# A minibinder against a Megamonas flavodoxin-like domain-containing protein

The target, a flavodoxin-like domain-containing protein from Megamonas, is modelled with this sequence: MSNTLIVYYSHSGNTRKMAKIIAEQLHADCLEIISQKPYPQAYNAVVNQAKHEISQNYQPDIKDIQIDLNKYSTIFIGSPNWWSTIAPPILTFIMQNQNHLINKEVIPFCTHGGGGFGHIPQDIKKLCPQSKILTGLASYDNTASNTDIHKWLTKINIL

The starting design is an 80-residue minibinder: MKFKFNELSDEFINRVLDVAEEKHPELIKKNPDPDGPGLIKIEKAKSKEEALEVLKEYFENGYPPKVAKARLEVFEEVLK

Predicted structure:
């Protein structure tokens, strides 16, 4: 039985790959957040739709969560960096579950095309003011490695 | 077609993406996750020069020097 859950949204698979490495090293459960309506395939369309949704704090519908969050004391929250922040399906997850994040350790992680973490840690802290936000990891594209993740998890005393 | 330096319209973003593909296709690759140039901060810029400086700092922190320069050149072209 694990005290740790890896929650993530992934559009292209990069964040899913990173989440699976974290979960394997920690023997943690995973929860993939899935939007009810998928984002478009065309790159320009996703860029513009994400811009509009983020600027309006839009919360797209997500598929029902079948996991009891109260079982976990440590929650990783993973997202691609979309416009320097979390993707809107992760916003929906956090807003629907704020009460279940109180007094938990929350660790952000992201994948990015060059923008790094952006404001993701600060935005998660604002959304989860009663959580302990630990130092996260931002990984370029699909390059997250077992070694880098292991070093990170050791440094923050999760391993 | 002249774009305001601090309004990120769909047309502006499409022009940025098109110029990047046209001028620097080997250095600026489309990320399958939309990093969305990371530019929300330029909406608060008070001049084109301030917007370009914010972009320069943003790109230099996130990209190798040649890629950062290429990305900045795209915005310089779009905002001419």
């Amino acid at each position: 039985m694990s005290n740790t859950l890896i929650v993530y949204y992934s559009h292209s698979g990069n964040t899913r790959k990173m989440a699976k490495i974290i979960a394997e090293q920690l023997h943690a459960d995973c929860l993939e957040i899935i939007s009810q309506k998928p984002y478009p395939q065309a790159y320009n369309a996703v860029v513009n739709q994400a811009k509009h949704e983020i600027s309006q704090n839009y919360q797209p519908d997500i598929k029902d969560i079948q996991i009891d969050l109260n079982k976990y004391s440590t929650i990783f929250i993973g997202s691609p960096n979309w416009w320097s922040t979390i993707a809107p399906p992760i916003l929906t997850f956090i807003m629907q579950n704020q009460n279940h994040l109180i007094n938990k350790e929350v660790i952000p992680f992201c994948t990015h095309g060059g923008g790094g973490f952006g404001h993701i840690p600060q935005d998660i802290k604002k959304l989860c003011p009663q959580s302990k936000i630990l130092t996260g990891l931002a990984s370029y594209d699909n390059t997250a490695s077992n070694t880098d993740i292991h070093k990170w998890l050791t440094k923050i005393n999760i391993l | 077609m002249k774009f305001k330096f601090n309004e990120l319209s769909d047309e502006f973003i499409n022009r940025v993406l098109d110029v990047a593909e046209e001028k620097h296709p080997e250095l600026i690759k489309k990320n399958p996750d939309p990093d969305g140039p990371g530019l929300i901060k330029i909406e608060k810029a008070k001049s084109k020069e301030e917007a370009l400086e914010v972009l320069k700092e943003y790109f230099e922190n996130g990209y190798p020097p040649k890629v950062a320069k290429a990305r900045l050149e795209v915005f310089e072209e779009v905002l001419k």

The target site combines a helix bearing Tyr43, Val47 and Lys51 with loops around Ser12, Trp82–Trp83 and Gly113–Gly115. The binder lays its first helix against the target helix and reaches the loops mainly through residues 31–37.

All structures and binding effects described here are computed, not measured. Each variant is compared with the template, the best design so far. Replacements are always in the binder, and the residues they contact belong to the target.

## The central loop and its flanking helices

Variant 1 changes Asn14 to Glu, Lys30 to Ile, Asp33 to Ser and Gly62 to Thr. In the template, Asn14 hydrogen-bonds to Asn44 and Asn48, Lys30 touches Tyr43, Asp33 bonds to Ser12 and meets Pro80, and Gly62 grazes Gly114. The calculation strongly disfavors the variant. It cannot be placed reliably, so contacts offer no explanation.

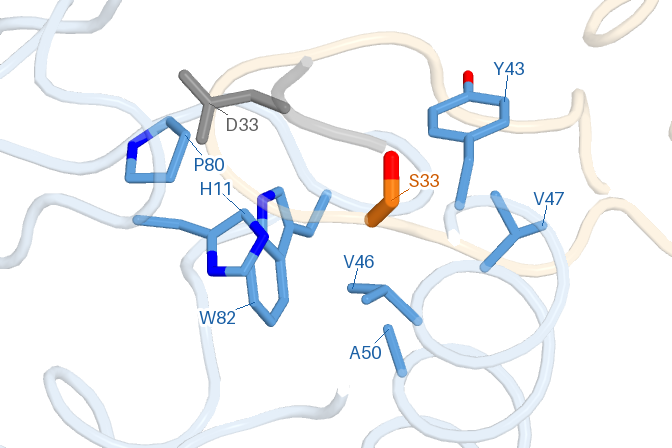
Asp33 to Ser, overlaid on the template pose near target Pro80 and Trp82, with the old side chain gray, the new orange and target residues blue. In every panel, a dashed line is a polar contact in that particular model; some don't hold up in repeat predictions, and the text doesn't count them.

Variant 2 changes Ile13 to Phe and Asp33 to Glu. Ile13 lies against Asn48, Lys51 and Trp83, while Asp33 bonds to Ser12. This design scores below the template. Its placement is uncertain, though either larger side chain might crowd the site.

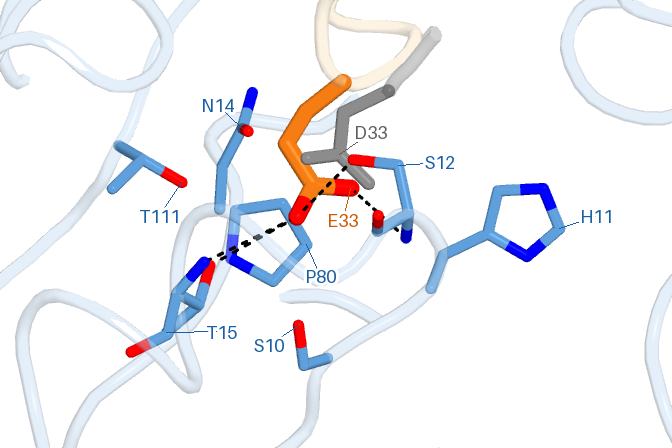
Asp33 to Glu, with target His11, Ser12 and Pro80.

Variant 3 changes Pro37 to Thr and Leu39 to Phe. Both original residues touch Trp83, the leucine only faintly. The modelled interface improves, and this becomes the template. Phe39 now rests against Trp83 and Thr37 against Gly115, while binder Asp33 and Ile40 gain contact with Trp82 and Ser84, respectively. A phenyl ring plausibly suits the broad tryptophan surface, although neither replacement is tested alone.

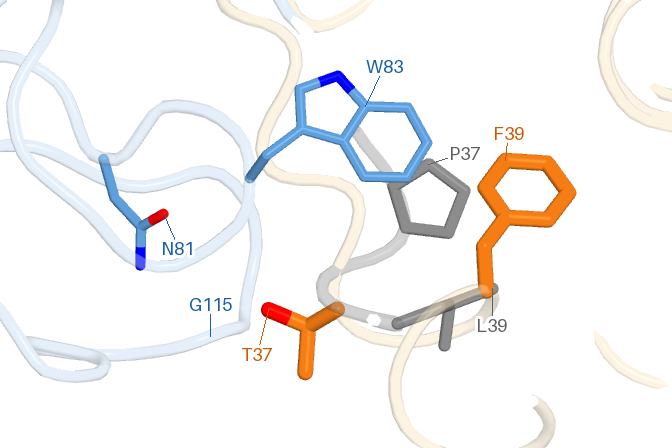
Pro37 to Thr and Leu39 to Phe, with target Trp83 and Gly115.

Variant 4 changes Leu17 to Lys and Asp35 to Glu. Leu17 covers Tyr43, Asn44 and Val47. Asp35 hydrogen-bonds to the Gly113–Gly115 backbone and pairs its own backbone with Trp83 and Ser84. Predicted affinity is much lower, and no dependable structure emerges. A charge beside Val47 or an overlong acid at the glycines could be responsible.

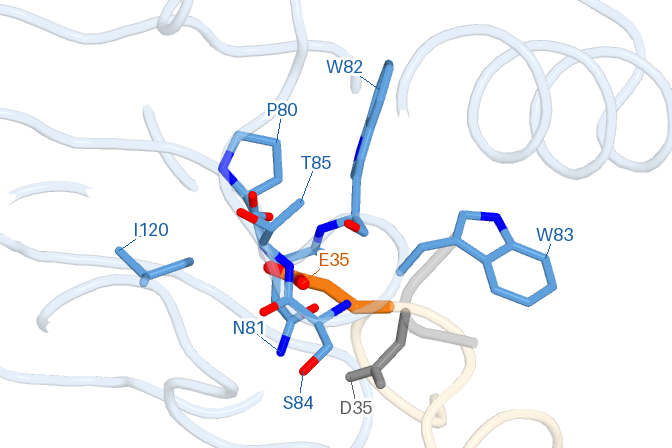
Asp35 to Glu, overlaid on the template pose near target Trp83 and Ser84.

Variant 5 changes Asn14 to Ser, Asp33 to Ser, Asp35 to Asn and Phe39 to Tyr. Asn14 bonds to Asn48, Asp33 to Ser12 and Trp82, and Asp35 to the glycine loop, while Phe39 meets Trp83. The result is far inferior by the score. Ser14 and Tyr39 keep those partners, but Ser33 shifts to Asn81 and Asn35 retains only glancing contacts. Losing the aspartates is the likeliest cost, since carboxylates are strong acceptors for hydroxyl and NH groups.

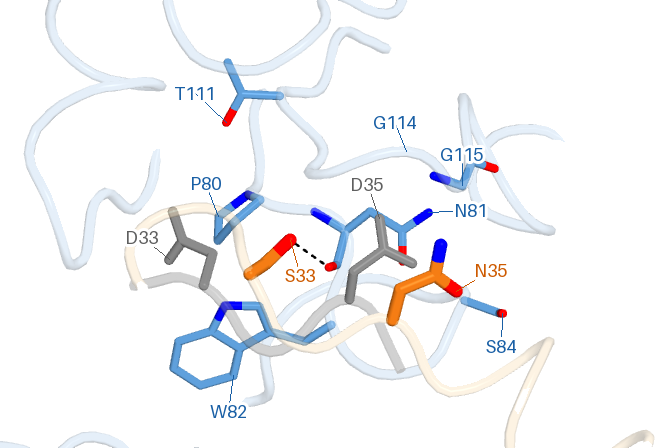
Asp35 to Asn and Asp33 to Ser, with target Asn81, Trp82 and Gly114.

## Around the target's glycine loop

Variant 6 changes Asp35 to Thr and Tyr58 to Ile, replacing residues that both hydrogen-bond to the glycine loop. The modelled interface deteriorates. Thr35 bonds to the backbone of Asn81 and Gly113 but misses Gly114 and Gly115, and Ile58 makes no lasting contact. The loop probably suffers from losing polar partners.

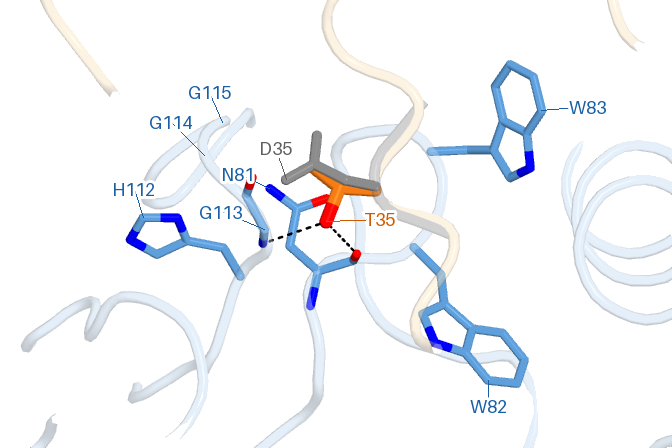
Asp35 to Thr, with target Asn81 and Gly113–Gly115.

Variant 7 changes Gly36 to Met and Tyr63 to Arg. Gly36 only brushes Trp83, and Tyr63 bonds to the Gly113 backbone. The calculation favors the pair, and both are carried forward. Met36 lies against Val47 and Trp83, whereas Arg63 gives up the hydrogen bond. Methionine covering a hydrophobic patch is a plausible explanation, but its contribution is not isolated.

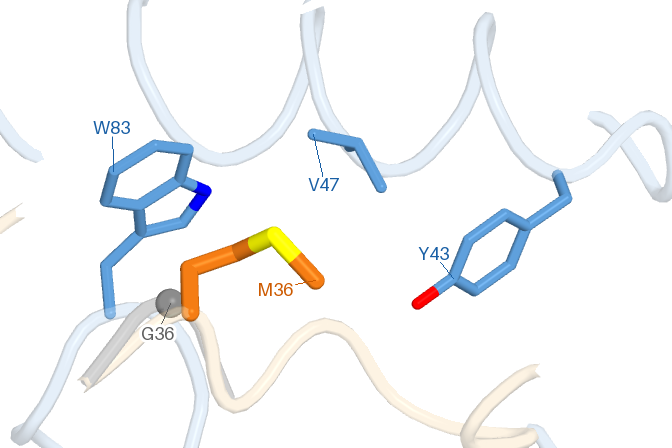
Gly36 to Met, with target Tyr43, Val47 and Trp83.

Variant 8 changes Asp10 to Asn, Asn31 to Phe, Asp33 to Arg and Asp35 to Ser. Asp10 forms a salt bridge with Lys51 and bonds to His52, Asn31 touches Gly113, and the other aspartates hold the target loops. The variant scores far below the template, with no trustworthy placement. Removing so much interfacial negative charge may be the cause.

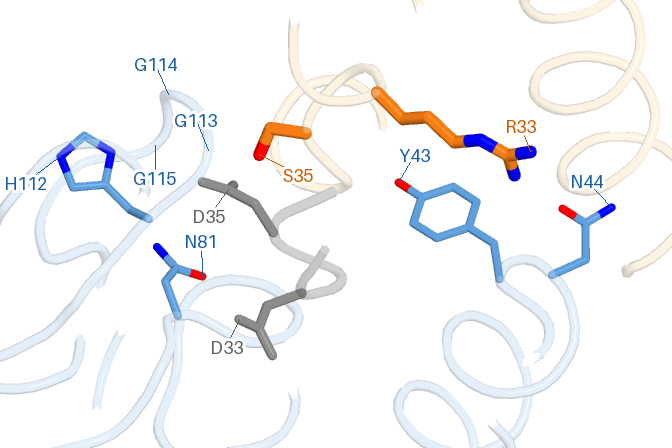
Asp33 to Arg and Asp35 to Ser, overlaid on the template pose near target Tyr43 and Gly113–Gly115.

Variant 9 changes Asp35 to Gly and Arg63 to Lys. Asp35 bonds to the glycine loop, which Arg63 merely skims. Predicted affinity is far lower. Gly35 disengages, Lys63 remains peripheral, and binder Asp33 loses Trp82. New contacts from binder Pro64 and Val67 to Tyr140 apparently cannot compensate for the missing carboxylate.

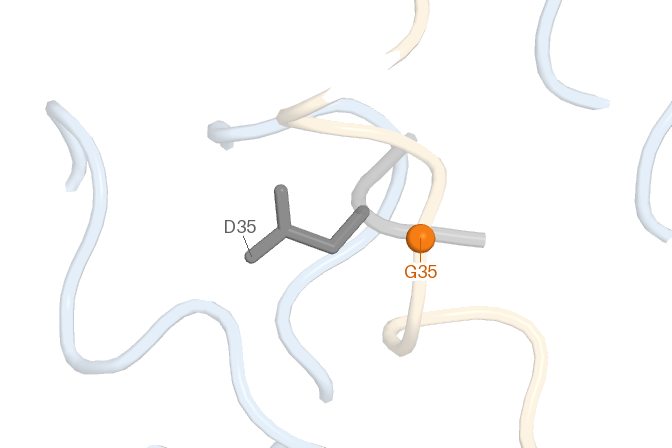
Asp35 to Gly, with the template binder overlaid on the new pose and no target residue close enough to draw.

Variant 10 changes Leu17 to Ala and Asp35 to Thr, at contacts with the target helix and glycine loop, respectively. The modelled interface deteriorates sharply. Ala17 reaches only Asn44, and Thr35 leaves the glycines for Tyr43, suggesting that the binder's loop has lost its anchor.

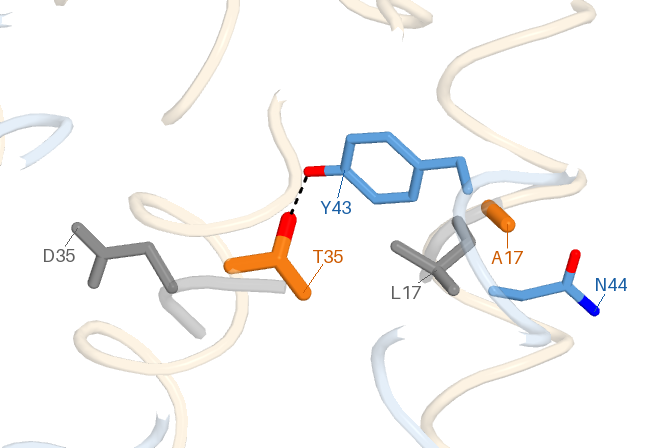
Asp35 to Thr and Leu17 to Ala near target Tyr43 and Asn44, with the template binder overlaid on the new pose.

## Around the target's adjacent tryptophans

Variant 11 changes Asp33 to Glu and Tyr58 to Met. Asp33 bonds to Ser12 and Trp82, and Tyr58 to Gly114 and Gly115. The pair is strongly disfavored by the calculation. Glu33 preserves the hydrogen bonds but no longer nestles against Trp82, Met58 disengages, and binder Phe39 loses Trp83. Both the longer acid and the missing tyrosine hydroxyl may contribute.

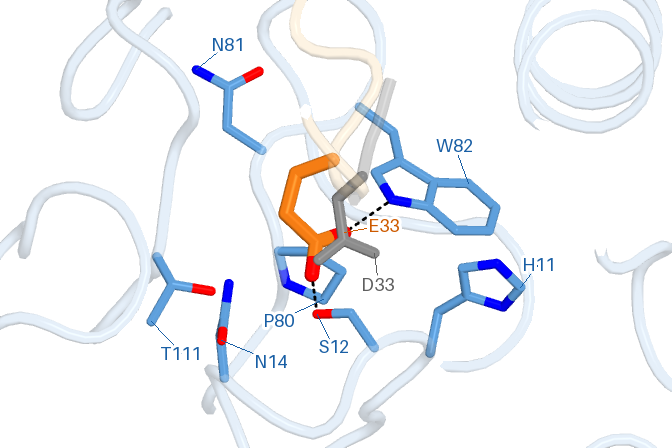
Asp33 to Glu, with target Ser12, Pro80 and Trp82.

Variant 12 changes Pro34 to Phe and Met36 to Phe. Pro34 fits against Val46, Val47 and Trp82 and makes a backbone bond with Trp83, while Met36 spans Val47 and Trp83. By the score, the variant is greatly inferior. Phe34 touches the tryptophans but loses the valines and the backbone bond, and Phe36 only grazes Tyr43. This hydrophobic patch seems poorly shaped for bulky, rigid rings.

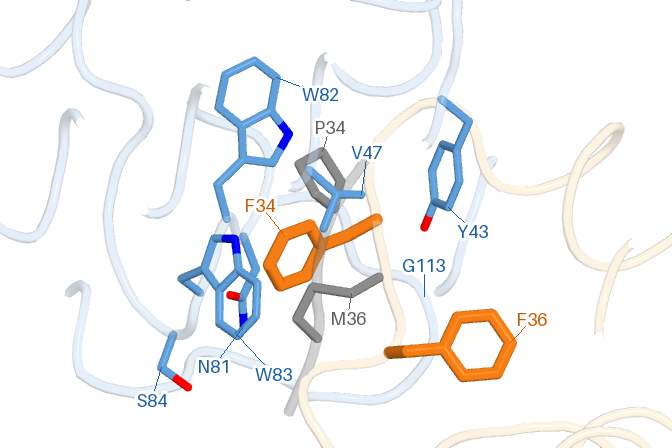
Pro34 to Phe and Met36 to Phe, with target Val47, Trp82 and Trp83.

Variant 13 changes Asp35 to Glu and Phe39 to Pro, where the template engages the glycine loop and Trp83. Predicted affinity is much lower. Glu35 bonds to Gly113 and Gly115 but not Gly114, Pro39 leaves Trp83, and binder Ile40 loses Ser84. Glutamate probably fits less precisely, and proline may also distort its helix.

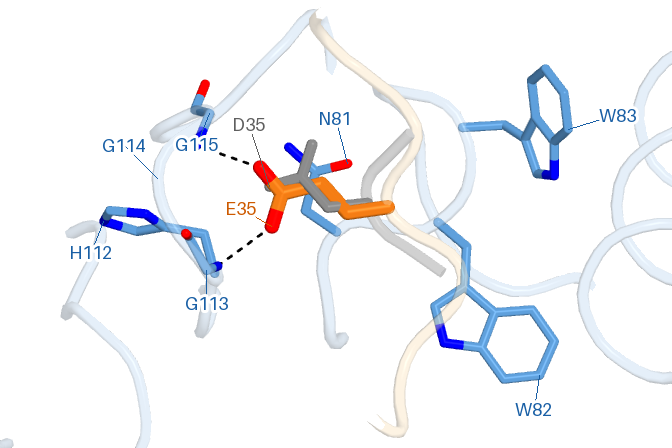
Asp35 to Glu, with target Asn81, His112 and Gly113–Gly115.

## The target helix and the rim of the site

Variant 14 changes Leu17 to Ala and Phe39 to Val. Leu17 touches Tyr43, Asn44 and Val47, and Phe39 touches Trp83. The variant scores about level with the template, which is retained. Ala17 keeps Tyr43 and Asn44, Val39 still reaches Trp83, and binder Asn31 gains a bond to Asp141. Both positions appear to tolerate smaller nonpolar residues, which points to Thr35 as the main liability in variant 10.

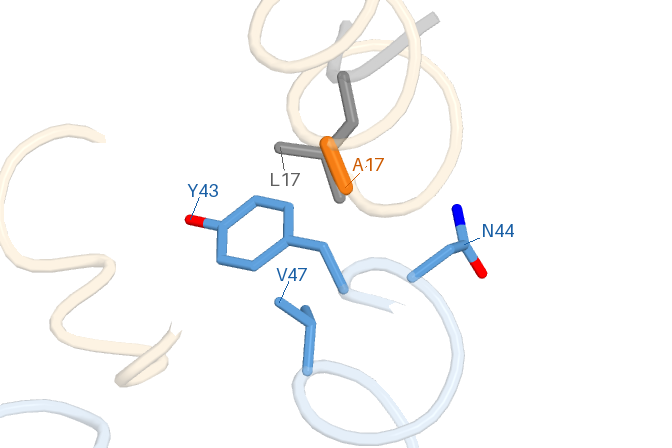
Leu17 to Ala, with target Tyr43, Asn44 and Val47.

Variant 15 changes Ile13 to Val, Met36 to Gly, Phe39 to Leu and Ile40 to Leu. All the original residues contact Trp83. The calculation disfavors this combination. Leu39 and Leu40 stay on the tryptophan, but Val13 keeps only Lys51, and Gly36 loses Val47 and scarcely reaches Trp83. Thinner hydrophobic coverage of that ring is the likely cost.

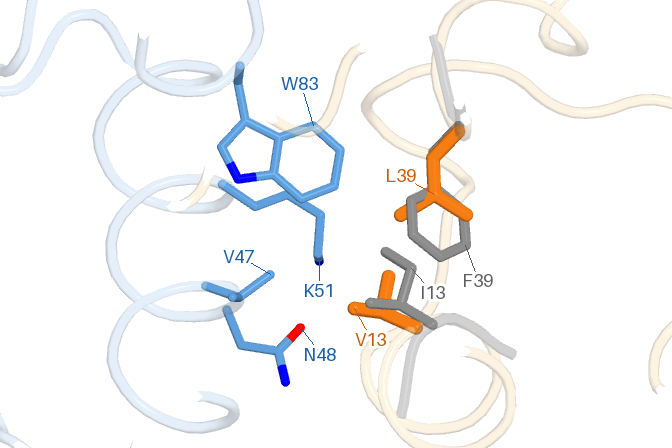
Ile13 to Val and Phe39 to Leu, with target Lys51 and Trp83.

Variant 16 changes Lys4 to Asp, Asn6 to Lys, Ala20 to Met and Gly62 to Ser. None of the original residues contacts the target consistently. The variant scores above the template and succeeds it. Ser62 meets Gly114 and Met20 brushes Tyr43, while Asp4 and Lys6 make no lasting contact. Binder Ile28 and Met36 also gain Tyr43, and Arg63 reaches Tyr140. Closer packing around the rim may explain the gain, though no single replacement can be credited.

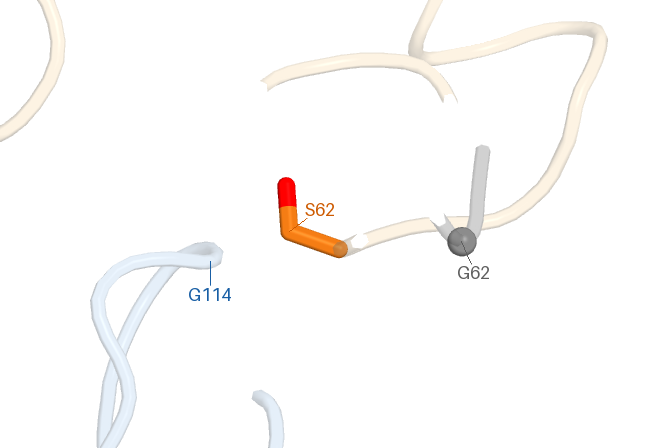
Gly62 to Ser, with target Gly114.

Variant 17 changes Ile13 to Val and Ile40 to Leu. Both isoleucines touch Trp83, with Ile13 also meeting Lys51 and Ile40 meeting Ser84. Predicted affinity is essentially unchanged, and the template stays. The new residues keep only Trp83, which apparently suffices. The loss in variant 15 therefore probably arises at position 36, position 39 or both.

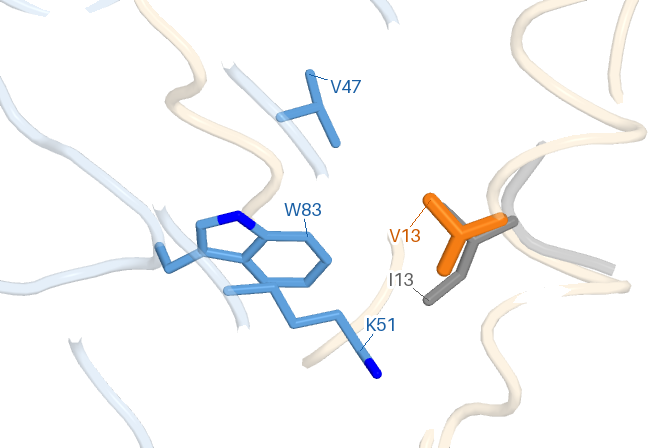
Ile13 to Val, with target Val47, Lys51 and Trp83.

Variant 18 changes Ile13 to Val and Phe39 to Trp, again replacing residues that rest against Trp83. The modelled interface deteriorates markedly. Both new side chains make only faint contact, and binder Met36 loses Tyr43. Because Val13 is tolerated in variant 17, an oversized ring at position 39 is the likelier cause.

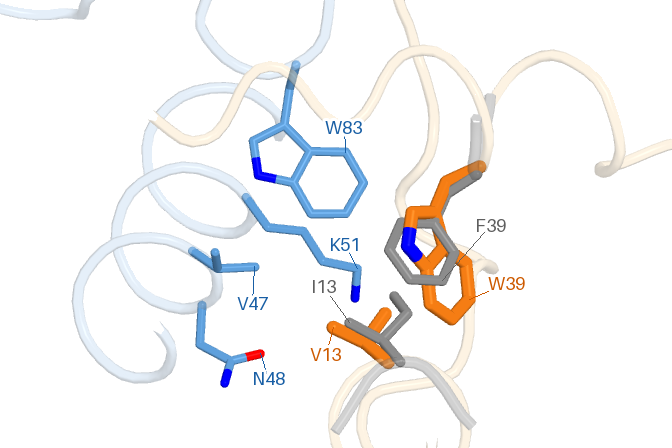
Ile13 to Val and Phe39 to Trp, with target Val47, Lys51 and Trp83.

## The whole interface

Variant 16 is the best design overall and scores far above the start. Its sequence is: MKFDFKELSDEFINRVLDVMEEKHPELIKKNPDPDMTGFIKIEKAKSKEEALEVLKEYFENSRPPKVAKARLEVFEEVLK

It carries Thr37 and Phe39 from variant 3, Met36 and Arg63 from variant 7, and its own Asp4, Lys6, Met20 and Ser62.

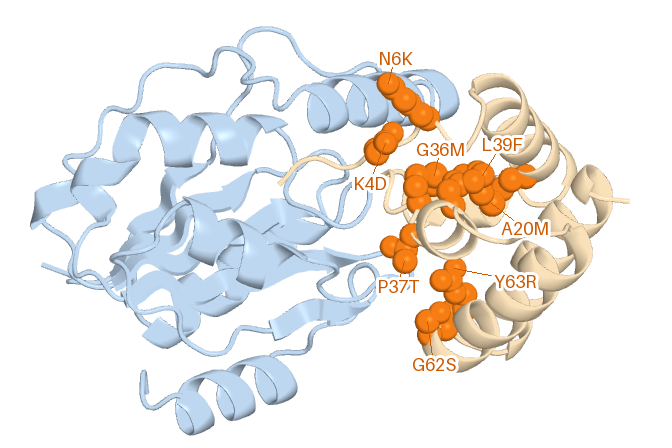
The final complex, with the target pale blue, the binder pale orange and side chains that differ from the start as orange spheres.

The predictions favor a binder loop with short acidic side chains on either side of a proline. Asp33 hydrogen-bonds to target Ser12 and Trp82, Pro34 fits against Val46 and Val47, and Asp35 engages the Gly113–Gly115 backbone, as does binder Tyr58. Every variant altering one of these binder positions is disfavored, although each carries other replacements too.

Around this core, the calculation favors nonpolar coverage of target Trp83 from binder positions 13, 36, 39 and 40, with flexible methionine at 36 and phenylalanine or valine at 39. The best design also keeps the salt bridge from binder Asp10 to Lys51 and adds rim contacts with target Tyr43, Gly114 and Tyr140. Modest nonpolar changes at binder positions 13, 17 and 40 appear tolerable. The predictions argue against lengthening or neutralizing the loop aspartates, removing Tyr58, placing aromatic rings at 34 and 36 together, or putting proline or tryptophan at 39.